Designing a minibinder against universal stress protein UspA

The starting design is a 70-residue minibinder that lays its third strand alongside a strand of the target, UspA from Actinomycetes.

Target sequence: MDGKPVIVGVDGSPDSLRALRWAADYAQLVGAPLEAVITWEVETLYATTFAGAWDTTAVEQRHREFLDEAVTTALGDGAQVRTRVEKGNASEVLVRASEDAQMVVVGSRGHGGFAGMMLGSVSQHLVTHARCPVLVLPHKDRTKQ

Starting design: PEIRIEEVEWQGHTYRVVIAIYSSGDVPILIFPPAVPVSDEQWEEYARLMAGVNFKGMSDEEEDEYERRR

A model of the two together, with the target as the first chain:
């Protein structure tokens, strides 16, 4: 496991910021690199046929800005985090990334349940298919003691 | 948080999980997918690591400020 990163999926939600902080604490605890990944998808073929080709750079830049801001907000300036903007379905991107990660960290937003916990579609796909352990950050309401 | 380990059946698969225990209910936090074998010893070691990690998140004020900036 040495050298493999902890990967955290970021979608710009507040749950993503909690996931970032958690992933950073865990990576520090185990001495692992931290990578933060945001994904974006090309819309339906009709909506993106010609405009999508011209907008791809702008879309990537906006996601880069969101990711950089999320990292700064959660971890502060100068944090040791590799950031990645990836084109593709979030579930598929994260499953592929899990092949070279020691852990993937995601939030728990969504519908449906795993052992009584509400999981989003990305989290559900990830816990089934990932090639490394998956950490699902609890909702803040679930962490009261 | 208090931590325990458990096997969970979900959608035709058996998962090994690490569960955090809160007054609001038990929450699975670390899940081992079917393709990721974990020994009993590794599973318990992960549980100990999870017990040591602080789940401190963002305050309500921090979240509200972030949402406003989006």
């Amino acid at each position: 496991m040495d050298g493999k990163p902890v990967i955290v999926g970021v979608d710009g939600s507040p749950d993503s910021l909690r996931a970032l902080r958690w992933a950073a604490d865990y990576a520090q605890l185990v001495g692992a690199p931290l990578e933060a990944v945001i994904t974006w998808e090309v819309e339906t073929l009709y909506a993106t046929t010609f405009a999508g080709a011209w907008d791809t750079t702008a879309v990537e830049q906006r996601h880069r800005e969101f990711l950089d801001e999320a990292v700064t907000t959660a971890l502060g300036d100068g944090a040791q985090v590799r950031t990645r903007v990836e084109k593709g379905n979030a579930s598929e991107v994260l499953v592929r990334a899990s092949e070279d990660a020691q852990m993937v960290v995601v939030g728990s937003r969504g519908h449906g349940g795993f052992a009584g916990m509400m999981l989003g579609s990305v989290s559900q796909h990830l816990v089934t298919h990932a090639r490394c352990p998956v950490l699902v950050l609890p909702h803040k309401d679930r962490t009261k003691q | 948080p208090e931590i325990r380990i458990e096997e969970v059946e979900w959608q035709g698969h058996t998962y090994r999980v690490v569960i955090a225990i809160y007054s609001s209910g038990d929450v699975p936090i670390l899940i081992f997918p079917p393709a990721v074998p974990v020994s009993d010893e590794q599973w318990e070691e992960y549980a100990r690591l999870m017990a040591g990690v602080n789940f401190k998140g963002m305050s309500d004020e921090e979240e509200d400020e972030y949402e406003r900036r989006r």

Binder Ile29 and Ile31 form backbone hydrogen bonds with target Val136 and Val134. The binder's first two strands cover target Phe114, while its helices reach toward target Trp22 and Pro14. All structures and outcomes here are computed, and none is confirmed by experiment. Each trial mutates the incumbent, the best design so far.

Q: Binder loop residue Ser24 hydrogen-bonds to target Arg142's backbone, loop residue Phe55 rests on target Trp22 and Pro138, and helical Glu63 forms a salt bridge with target Lys140. Is S24V/F55G/E63L a good or bad idea for binding?

A: A bad idea; predicted binding drops sharply, and the binder cannot be placed reliably. A hydroxyl, a ring and a charge vanish together, so their costs cannot be separated.

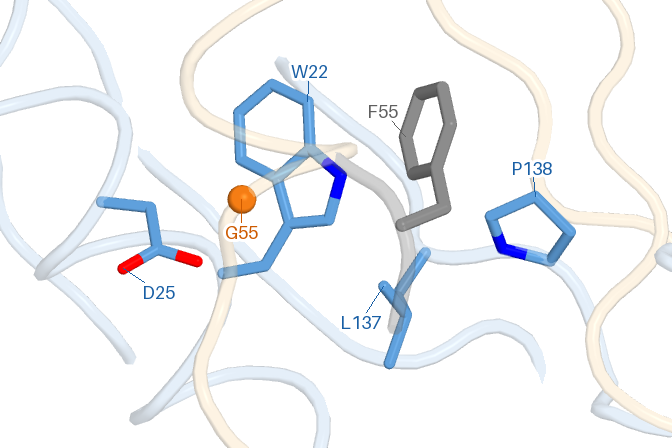
F55G, laid onto the earlier pose near target Trp22 and Pro138, with the old side chain gray, the new residue orange and the target blue. In every panel, a dashed line is a polar contact in that particular model; the text goes by what most predictions agree on, which may be fewer bonds.

Q: Binder Pro1 grazes target Gln145, strand residue Leu30 sits against target Met103, Pro133 and Leu135, and helical Arg69 pairs with target Glu69. Is P1V/L30W/R69G predicted to strengthen or weaken binding?

A: Weaken it. The salt bridge goes and the pose shifts, with Trp30 now meeting target Phe114 and Met117 and bonding to Val136's backbone. The bulky indole may push the strand out of register.

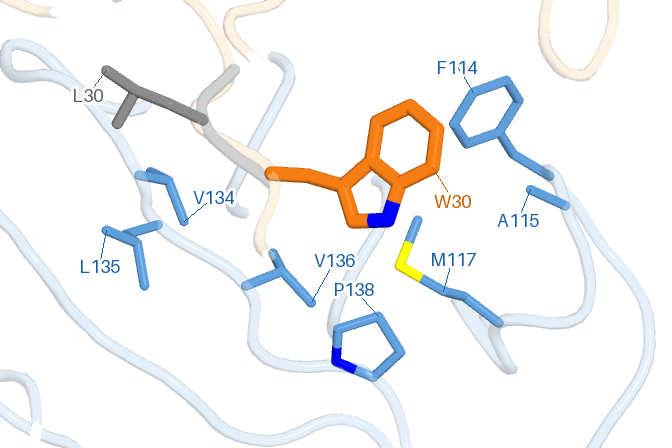
L30W with target Phe114, Met117 and Val136.

Q: Binder Ile29 touches target Pro138, Phe55 touches target Trp22, and helical Tyr66 lies against target Gly12, Leu17 and Thr73. Is binding impaired by I29F/F55E/Y66N?

A: No, it is predicted to improve, and this becomes the incumbent. In a shifted pose, Phe29 keeps the backbone bond and adds target Met117, while binder Asp26 pairs with target Arg18. Glu55 and Asn66 make no lasting contact. The ring's longer nonpolar reach plausibly helps, though it is not tested alone.

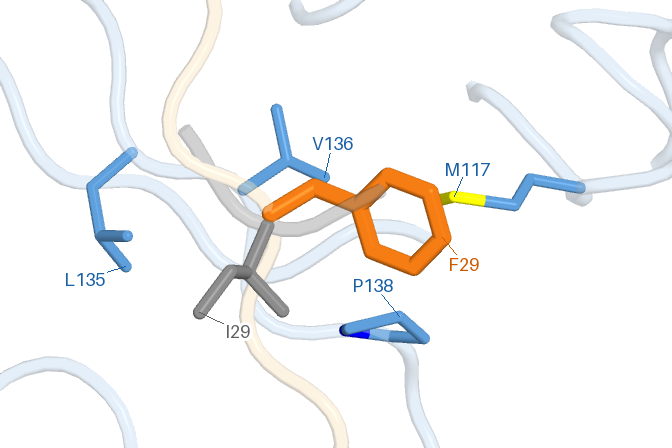
I29F with target Met117, Val136 and Pro138.

Q: Binder Leu30 covers target Leu135, Pro33 nestles against target Val127, Ala130 and Val134 just past the strand, and loop residue Val53 meets target Trp22, Asp25 and Tyr26. What does L30K/P33L/V53A do to the interaction?

A: It loosens it greatly in the prediction, leaving no trustworthy pose. Placing a charge on a nonpolar patch and losing proline's rigidity could each contribute.

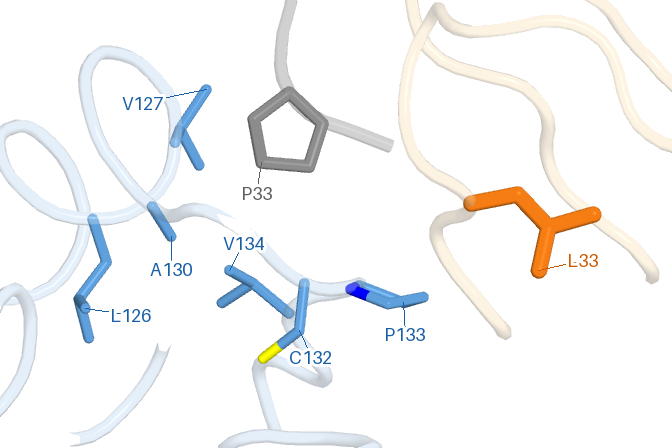
P33L, laid onto the earlier pose, with target Val127, Ala130 and Val134.

Q: Binder Leu30 and Ile31 face opposite sides of the strand, Ile31 toward target Phe114 and Val127. Loop residue Val36 touches target Arg131 through Pro133. Is L30F/I31F/V36Y a good or bad idea?

A: A bad one; modelled binding falls steeply. Phe30 and Tyr36 keep their partners, but position 31 and binder Val8 and Trp10 all lose target Phe114. The larger ring at 31 may disturb that cluster.

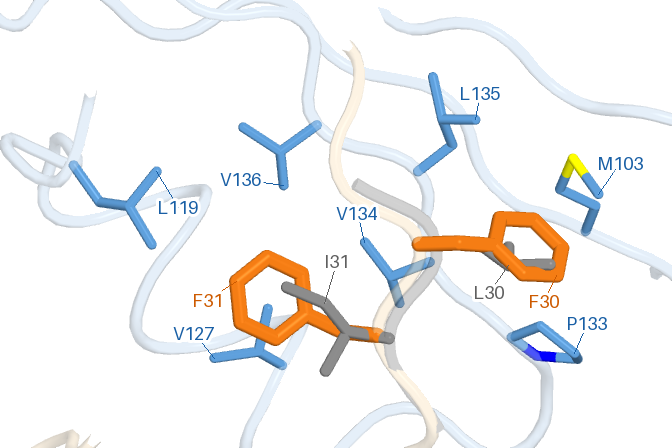
I31F and L30F with target Met103, Val127 and Leu135.

Q: Binder strand residue Gly25 skims target Lys140, Pro33 rests on target Val127, and helical Tyr46 brushes target Tyr26, Met103 and Pro133. Should G25D/P33M/Y46M strengthen or weaken binding?

A: It is predicted to weaken it severely, with no dependable pose. Replacing glycine and proline could alter the backbone at both ends of the pairing strand.

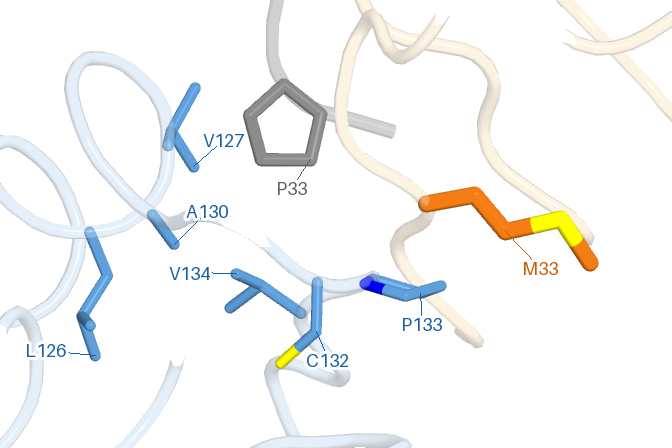
P33M, laid onto the earlier pose, with target Val127, Ala130 and Val134.

Q: On that strand, binder Phe29 contacts target Met117 and Pro138, Leu30 target Met103, Pro133 and Leu135, and Ile31 target Phe114 and Val127. Does F29L/L30V/I31M impair binding?

A: Yes, heavily, in the prediction. The backbone bonds survive, but Val30 reaches only Leu135, and Met31, Val8 and Trp10 lose target Phe114. Strand pairing apparently needs well-fitted side chains too.

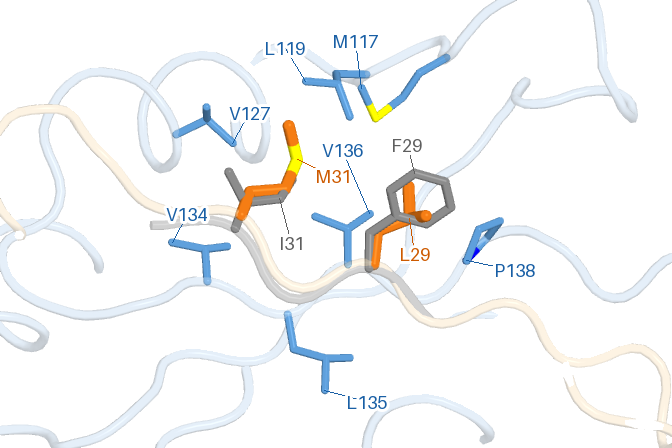
F29L and I31M with target Met117, Val127 and Pro138.

Q: Binder Tyr22, on the second strand, hydrogen-bonds to target Trp22, while Leu30 and Pro33 cover target Leu135 and Val134. What does Y22F/L30E/P33A do to the interaction?

A: It is computed to loosen it drastically, and the placement becomes uncertain. Phenylalanine lacks the bonding hydroxyl, and glutamate probably suits the nonpolar patch poorly.

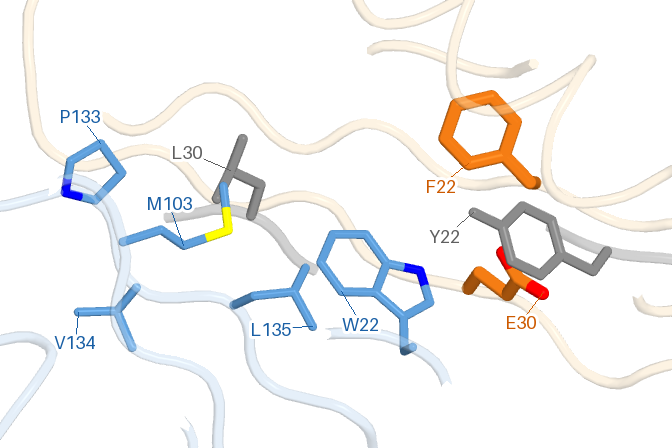
L30E and Y22F, laid onto the earlier pose, with target Trp22, Met103 and Leu135.

Q: Binder second-strand residues Tyr15 and Val17 touch target Phe114, Tyr15 also reaches target Val127, and Phe32 rests on target Pro133. Good idea or bad: Y15V/V17A/F32Y?

A: Bad; predicted affinity falls a long way. Tyr32 keeps Pro133, but Val15 loses Val127 and Ala17 loses contact. The shorter side chains likely leave this hydrophobic surface poorly covered.

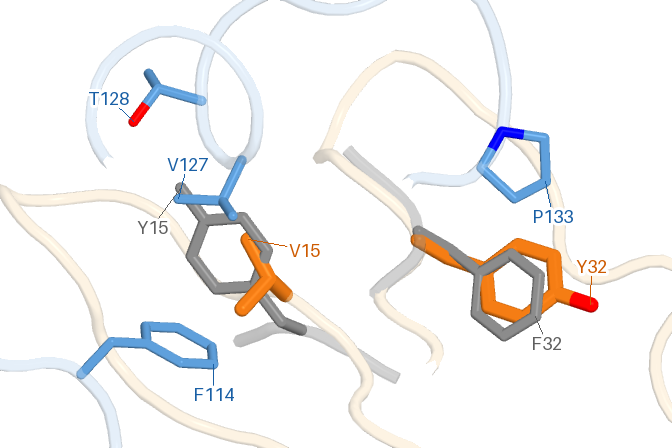
Y15V and F32Y with target Phe114, Val127 and Pro133.

Q: Binder Phe29 lies on target Met117 and Pro138, Ile31 on target Phe114 and Val127, and helical Met50 on target Trp22. Is F29L/I31V/M50F expected to strengthen or weaken binding?

A: Weaken it. Phe50 adds target Leu135, but Val31 loses Phe114, and binder Leu49 leaves target Tyr26 and Leu29. Isoleucine's shape may matter, since larger and smaller replacements both miss Phe114.

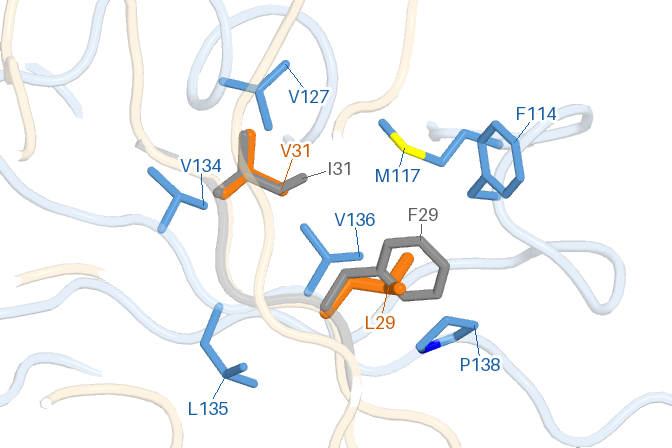
F29L and I31V with target Phe114, Met117 and Val127.

Q: Binder Tyr15 covers target Phe114 and Val127, strand residue Val27 grazes target Val136 and Pro138, and Val36 touches target Arg131 through Pro133. Is binding impaired by Y15K/V27E/V36I?

A: Yes, the predicted loss is large. The pose shifts: Glu27 meets Pro138, Ile36 keeps only Arg131, and Lys15, Val8 and Trp10 lose Phe114. Lysine probably substitutes poorly for a ring in this cluster.

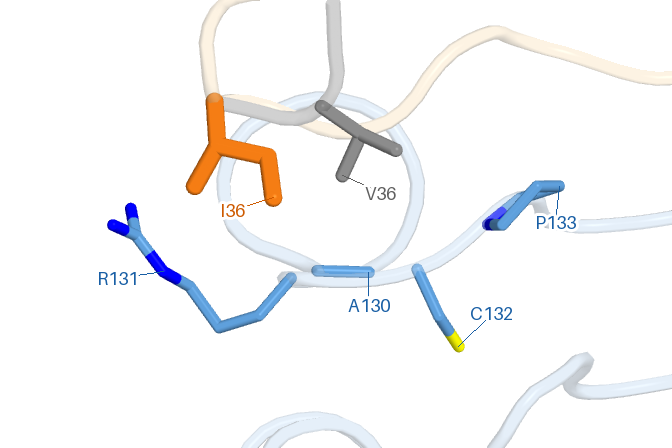
V36I with target Arg131, Cys132 and Pro133.

Q: Binder strand residue Pro28 contacts target Leu135 and Leu137, beside Phe29 on target Met117 and Leu30 on target Met103. What does P28N/F29L/L30F do to the interaction?

A: It loosens the modelled interaction considerably. Asn28 and Phe30 retain their partners, while Leu29 loses Met117. A polar amide against two leucines may be costly, but the contacts hardly explain so large a drop.

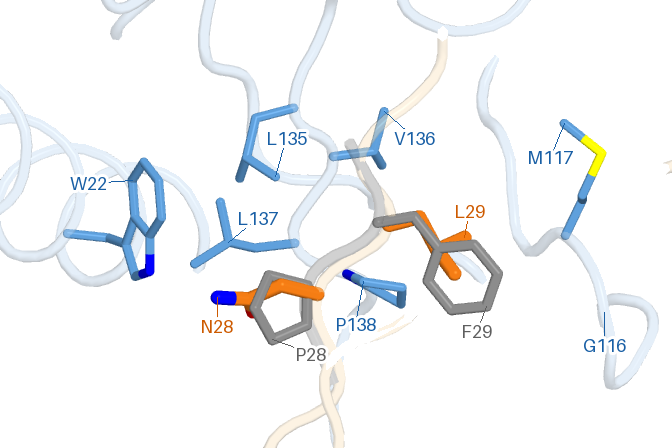
F29L and P28N with target Met117, Leu135 and Leu137.

Q: Binder Pro33 sits on target Val127, Ala130 and Val134, nearby Ala35 brushes target Arg131, and helical Leu49 meets target Tyr26, Leu29 and Val30. Is P33A/A35E/L49F a good or bad idea?

A: A bad idea, with far weaker predicted binding. Phe49 keeps its partners, but Ala33 only skims the surface, Glu35 finds no stable partner, and binder Pro34 leaves target Thr128. Proline may hold this loop in place.

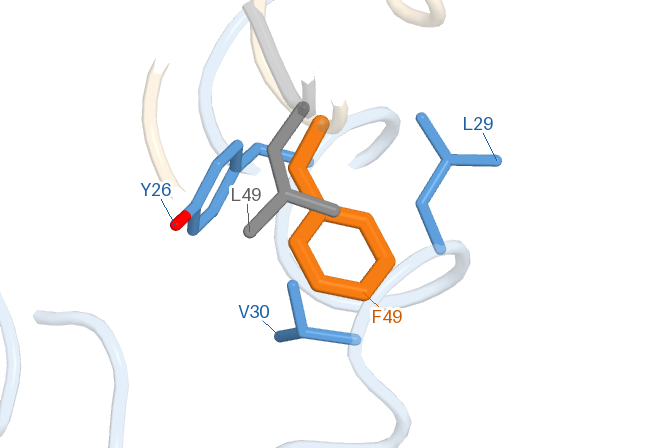
L49F with target Tyr26, Leu29 and Val30.

Q: Binder Leu30 touches target Met103, Pro133 and Leu135, Tyr46 grazes target Tyr26, and Val53 meets target Trp22, Asp25 and Tyr26. Will L30Y/Y46L/V53W strengthen or weaken binding?

A: It is predicted to weaken it. Tyr30 trades Pro133 for Tyr26, Trp53 adds target Leu29, and binder Pro33 loses target Val134. The added bulk may displace existing packing.

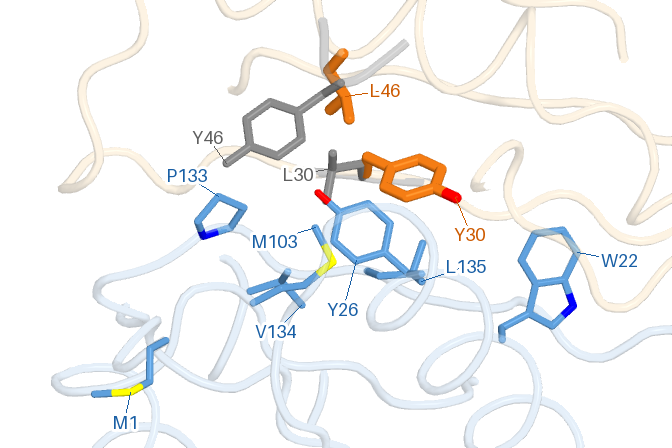
L30Y and Y46L with target Tyr26, Met103 and Leu135.

Q: Binder first-strand residue Trp10 hydrogen-bonds to target Gly113's backbone and covers target Phe114, Gln124 and Val127. Binder Phe29 and Leu30 touch target Met117 and Pro133, respectively. Does W10T/F29L/L30V impair binding?

A: Yes, predicted binding declines. Leu29 keeps its partners, but Thr10 loses steady contact and Val30 loses Pro133. Both are probably too short to replace the original packing.

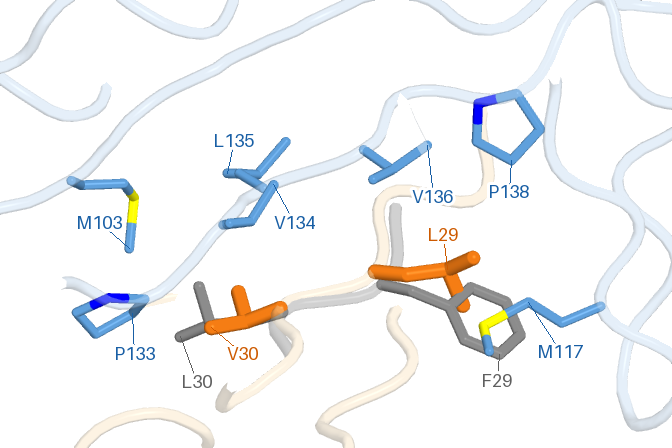
F29L and L30V with target Met103, Met117 and Pro133.

Q: Binder Val27 and Tyr46 lightly touch target Pro138 and Pro133, respectively, and Leu49 lies against target Tyr26, Leu29 and Val30. What does V27W/Y46R/L49K do to the interaction?

A: It loosens it greatly in the model, and the binder adopts a different pose. Trp27 and Arg46 settle on those prolines, but Lys49 loses contact, perhaps because its charge disfavors that nonpolar helix face.

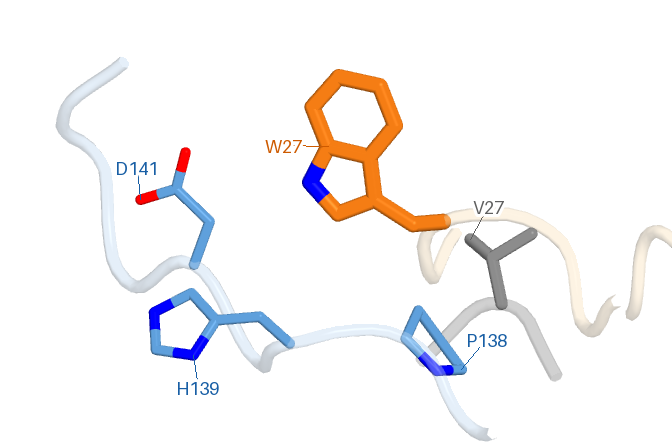
V27W with target Pro138, His139 and Asp141.

Q: Binder Tyr15 contacts target Phe114 and Val127, Pro28 target Leu135 and Leu137, and Pro33 target Val127, Ala130 and Val134. Good idea or bad: Y15I/P28Q/P33V?

A: Bad; computed binding drops sharply. Gln28 hydrogen-bonds to target Trp22 but loses Leu135, Ile15 barely reaches its partners, and Val33 loses Val134. The new polar bond seems not to repay the lost packing.

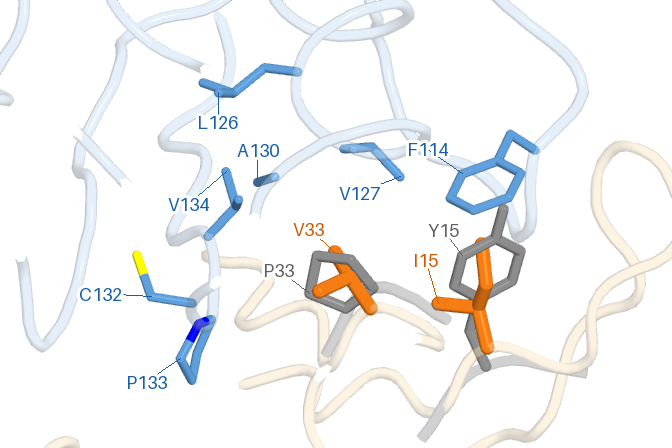
P33V and Y15I with target Phe114, Val127 and Val134.

Q: Binder Pro28 touches target Leu135 and Leu137, while Glu55 and Asn66 have no lasting partners. Is P28V/E55F/N66Y predicted to strengthen or weaken binding?

A: Strengthen it, making this the incumbent. Val28 keeps both leucines and adds target Trp22. The restored Phe55 meets target Arg18, Arg21, Trp22 and Leu137, and Tyr66 regains target Leu17, Thr73 and the bond to Gly12's backbone. Valine suits a strand and the rings likely re-anchor the binder's far end, though their shares are unknown.

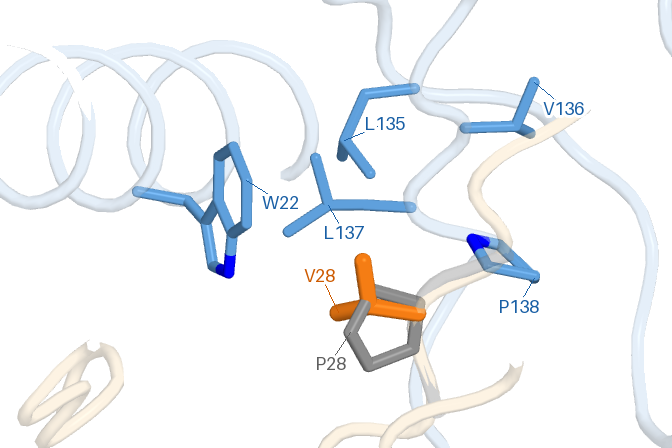
P28V with target Trp22, Leu135 and Leu137.

Q: Binder Val53 touches target Trp22 and Tyr26, Tyr66 holds target Gly12, Leu17 and Thr73, and Arg69 bonds to target Glu69 and Thr73. Is binding impaired by V53P/Y66L/R69V?

A: Yes, in the prediction. Pro53 loses contact, Leu66 keeps only Thr73, and Val69 merely brushes Glu69. Losing the helix's polar bonds probably contributes.

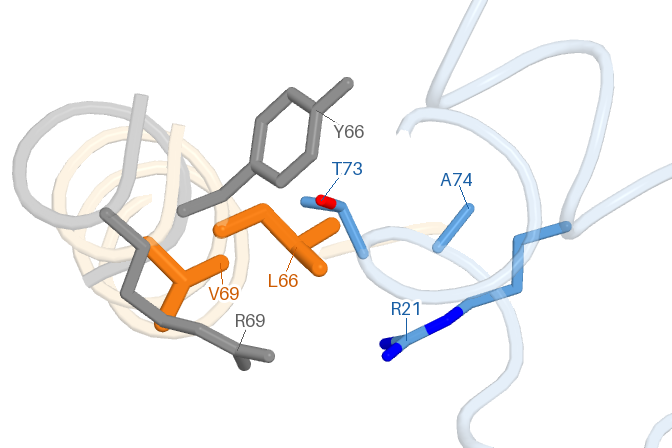
Y66L and R69V with target Arg21 and Thr73, the old binder laid onto the new pose.

The best design is the P28V/E55F/N66Y variant. With positions 55 and 66 restored, it differs from the start only by P28V/I29F. Its predicted binding is far better than the start's, and its modelled interface is confident.

Final design: PEIRIEEVEWQGHTYRVVIAIYSSGDVVFLIFPPAVPVSDEQWEEYARLMAGVNFKGMSDEEEDEYERRR

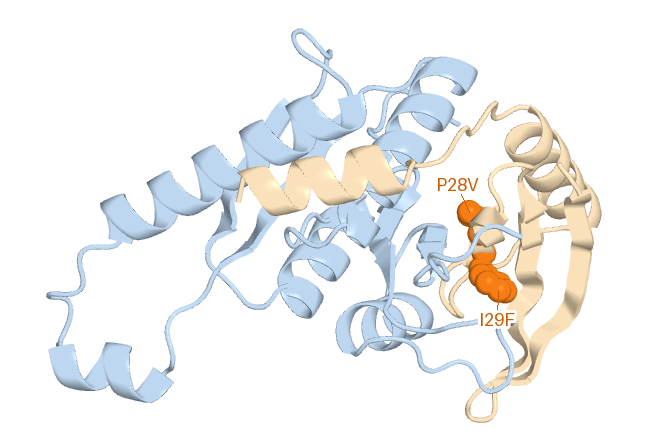
The whole final complex, with the target pale blue, the binder pale orange and side chains that differ from the start as orange spheres.

The predictions favor a binder strand paired with target Val134 and Val136 and fitted with nonpolar side chains on both faces. That means valine at 28 against target Trp22 and Leu137, phenylalanine at 29 against Phe114 and Pro138, leucine at 30 against Met103, Pro133 and Leu135, and isoleucine at 31 against Phe114 and Val127. Binder Pro33 finishes the strand, and aromatic Trp10 and Tyr15 help cover target Val127.

Further out, they favor nonpolar binder Leu49 and Val53 against target Tyr26. Binder Phe55, Tyr66 and Arg69 add packing and polar bonds in the best design, although one improvement comes without the two rings.

The predictions disfavor charges on the nonpolar patches, resizing binder Leu30 or Ile31, replacing Pro33, and removing the rings at 10, 15 or 29. Because every trial combines mutations, these single-position preferences remain inferences.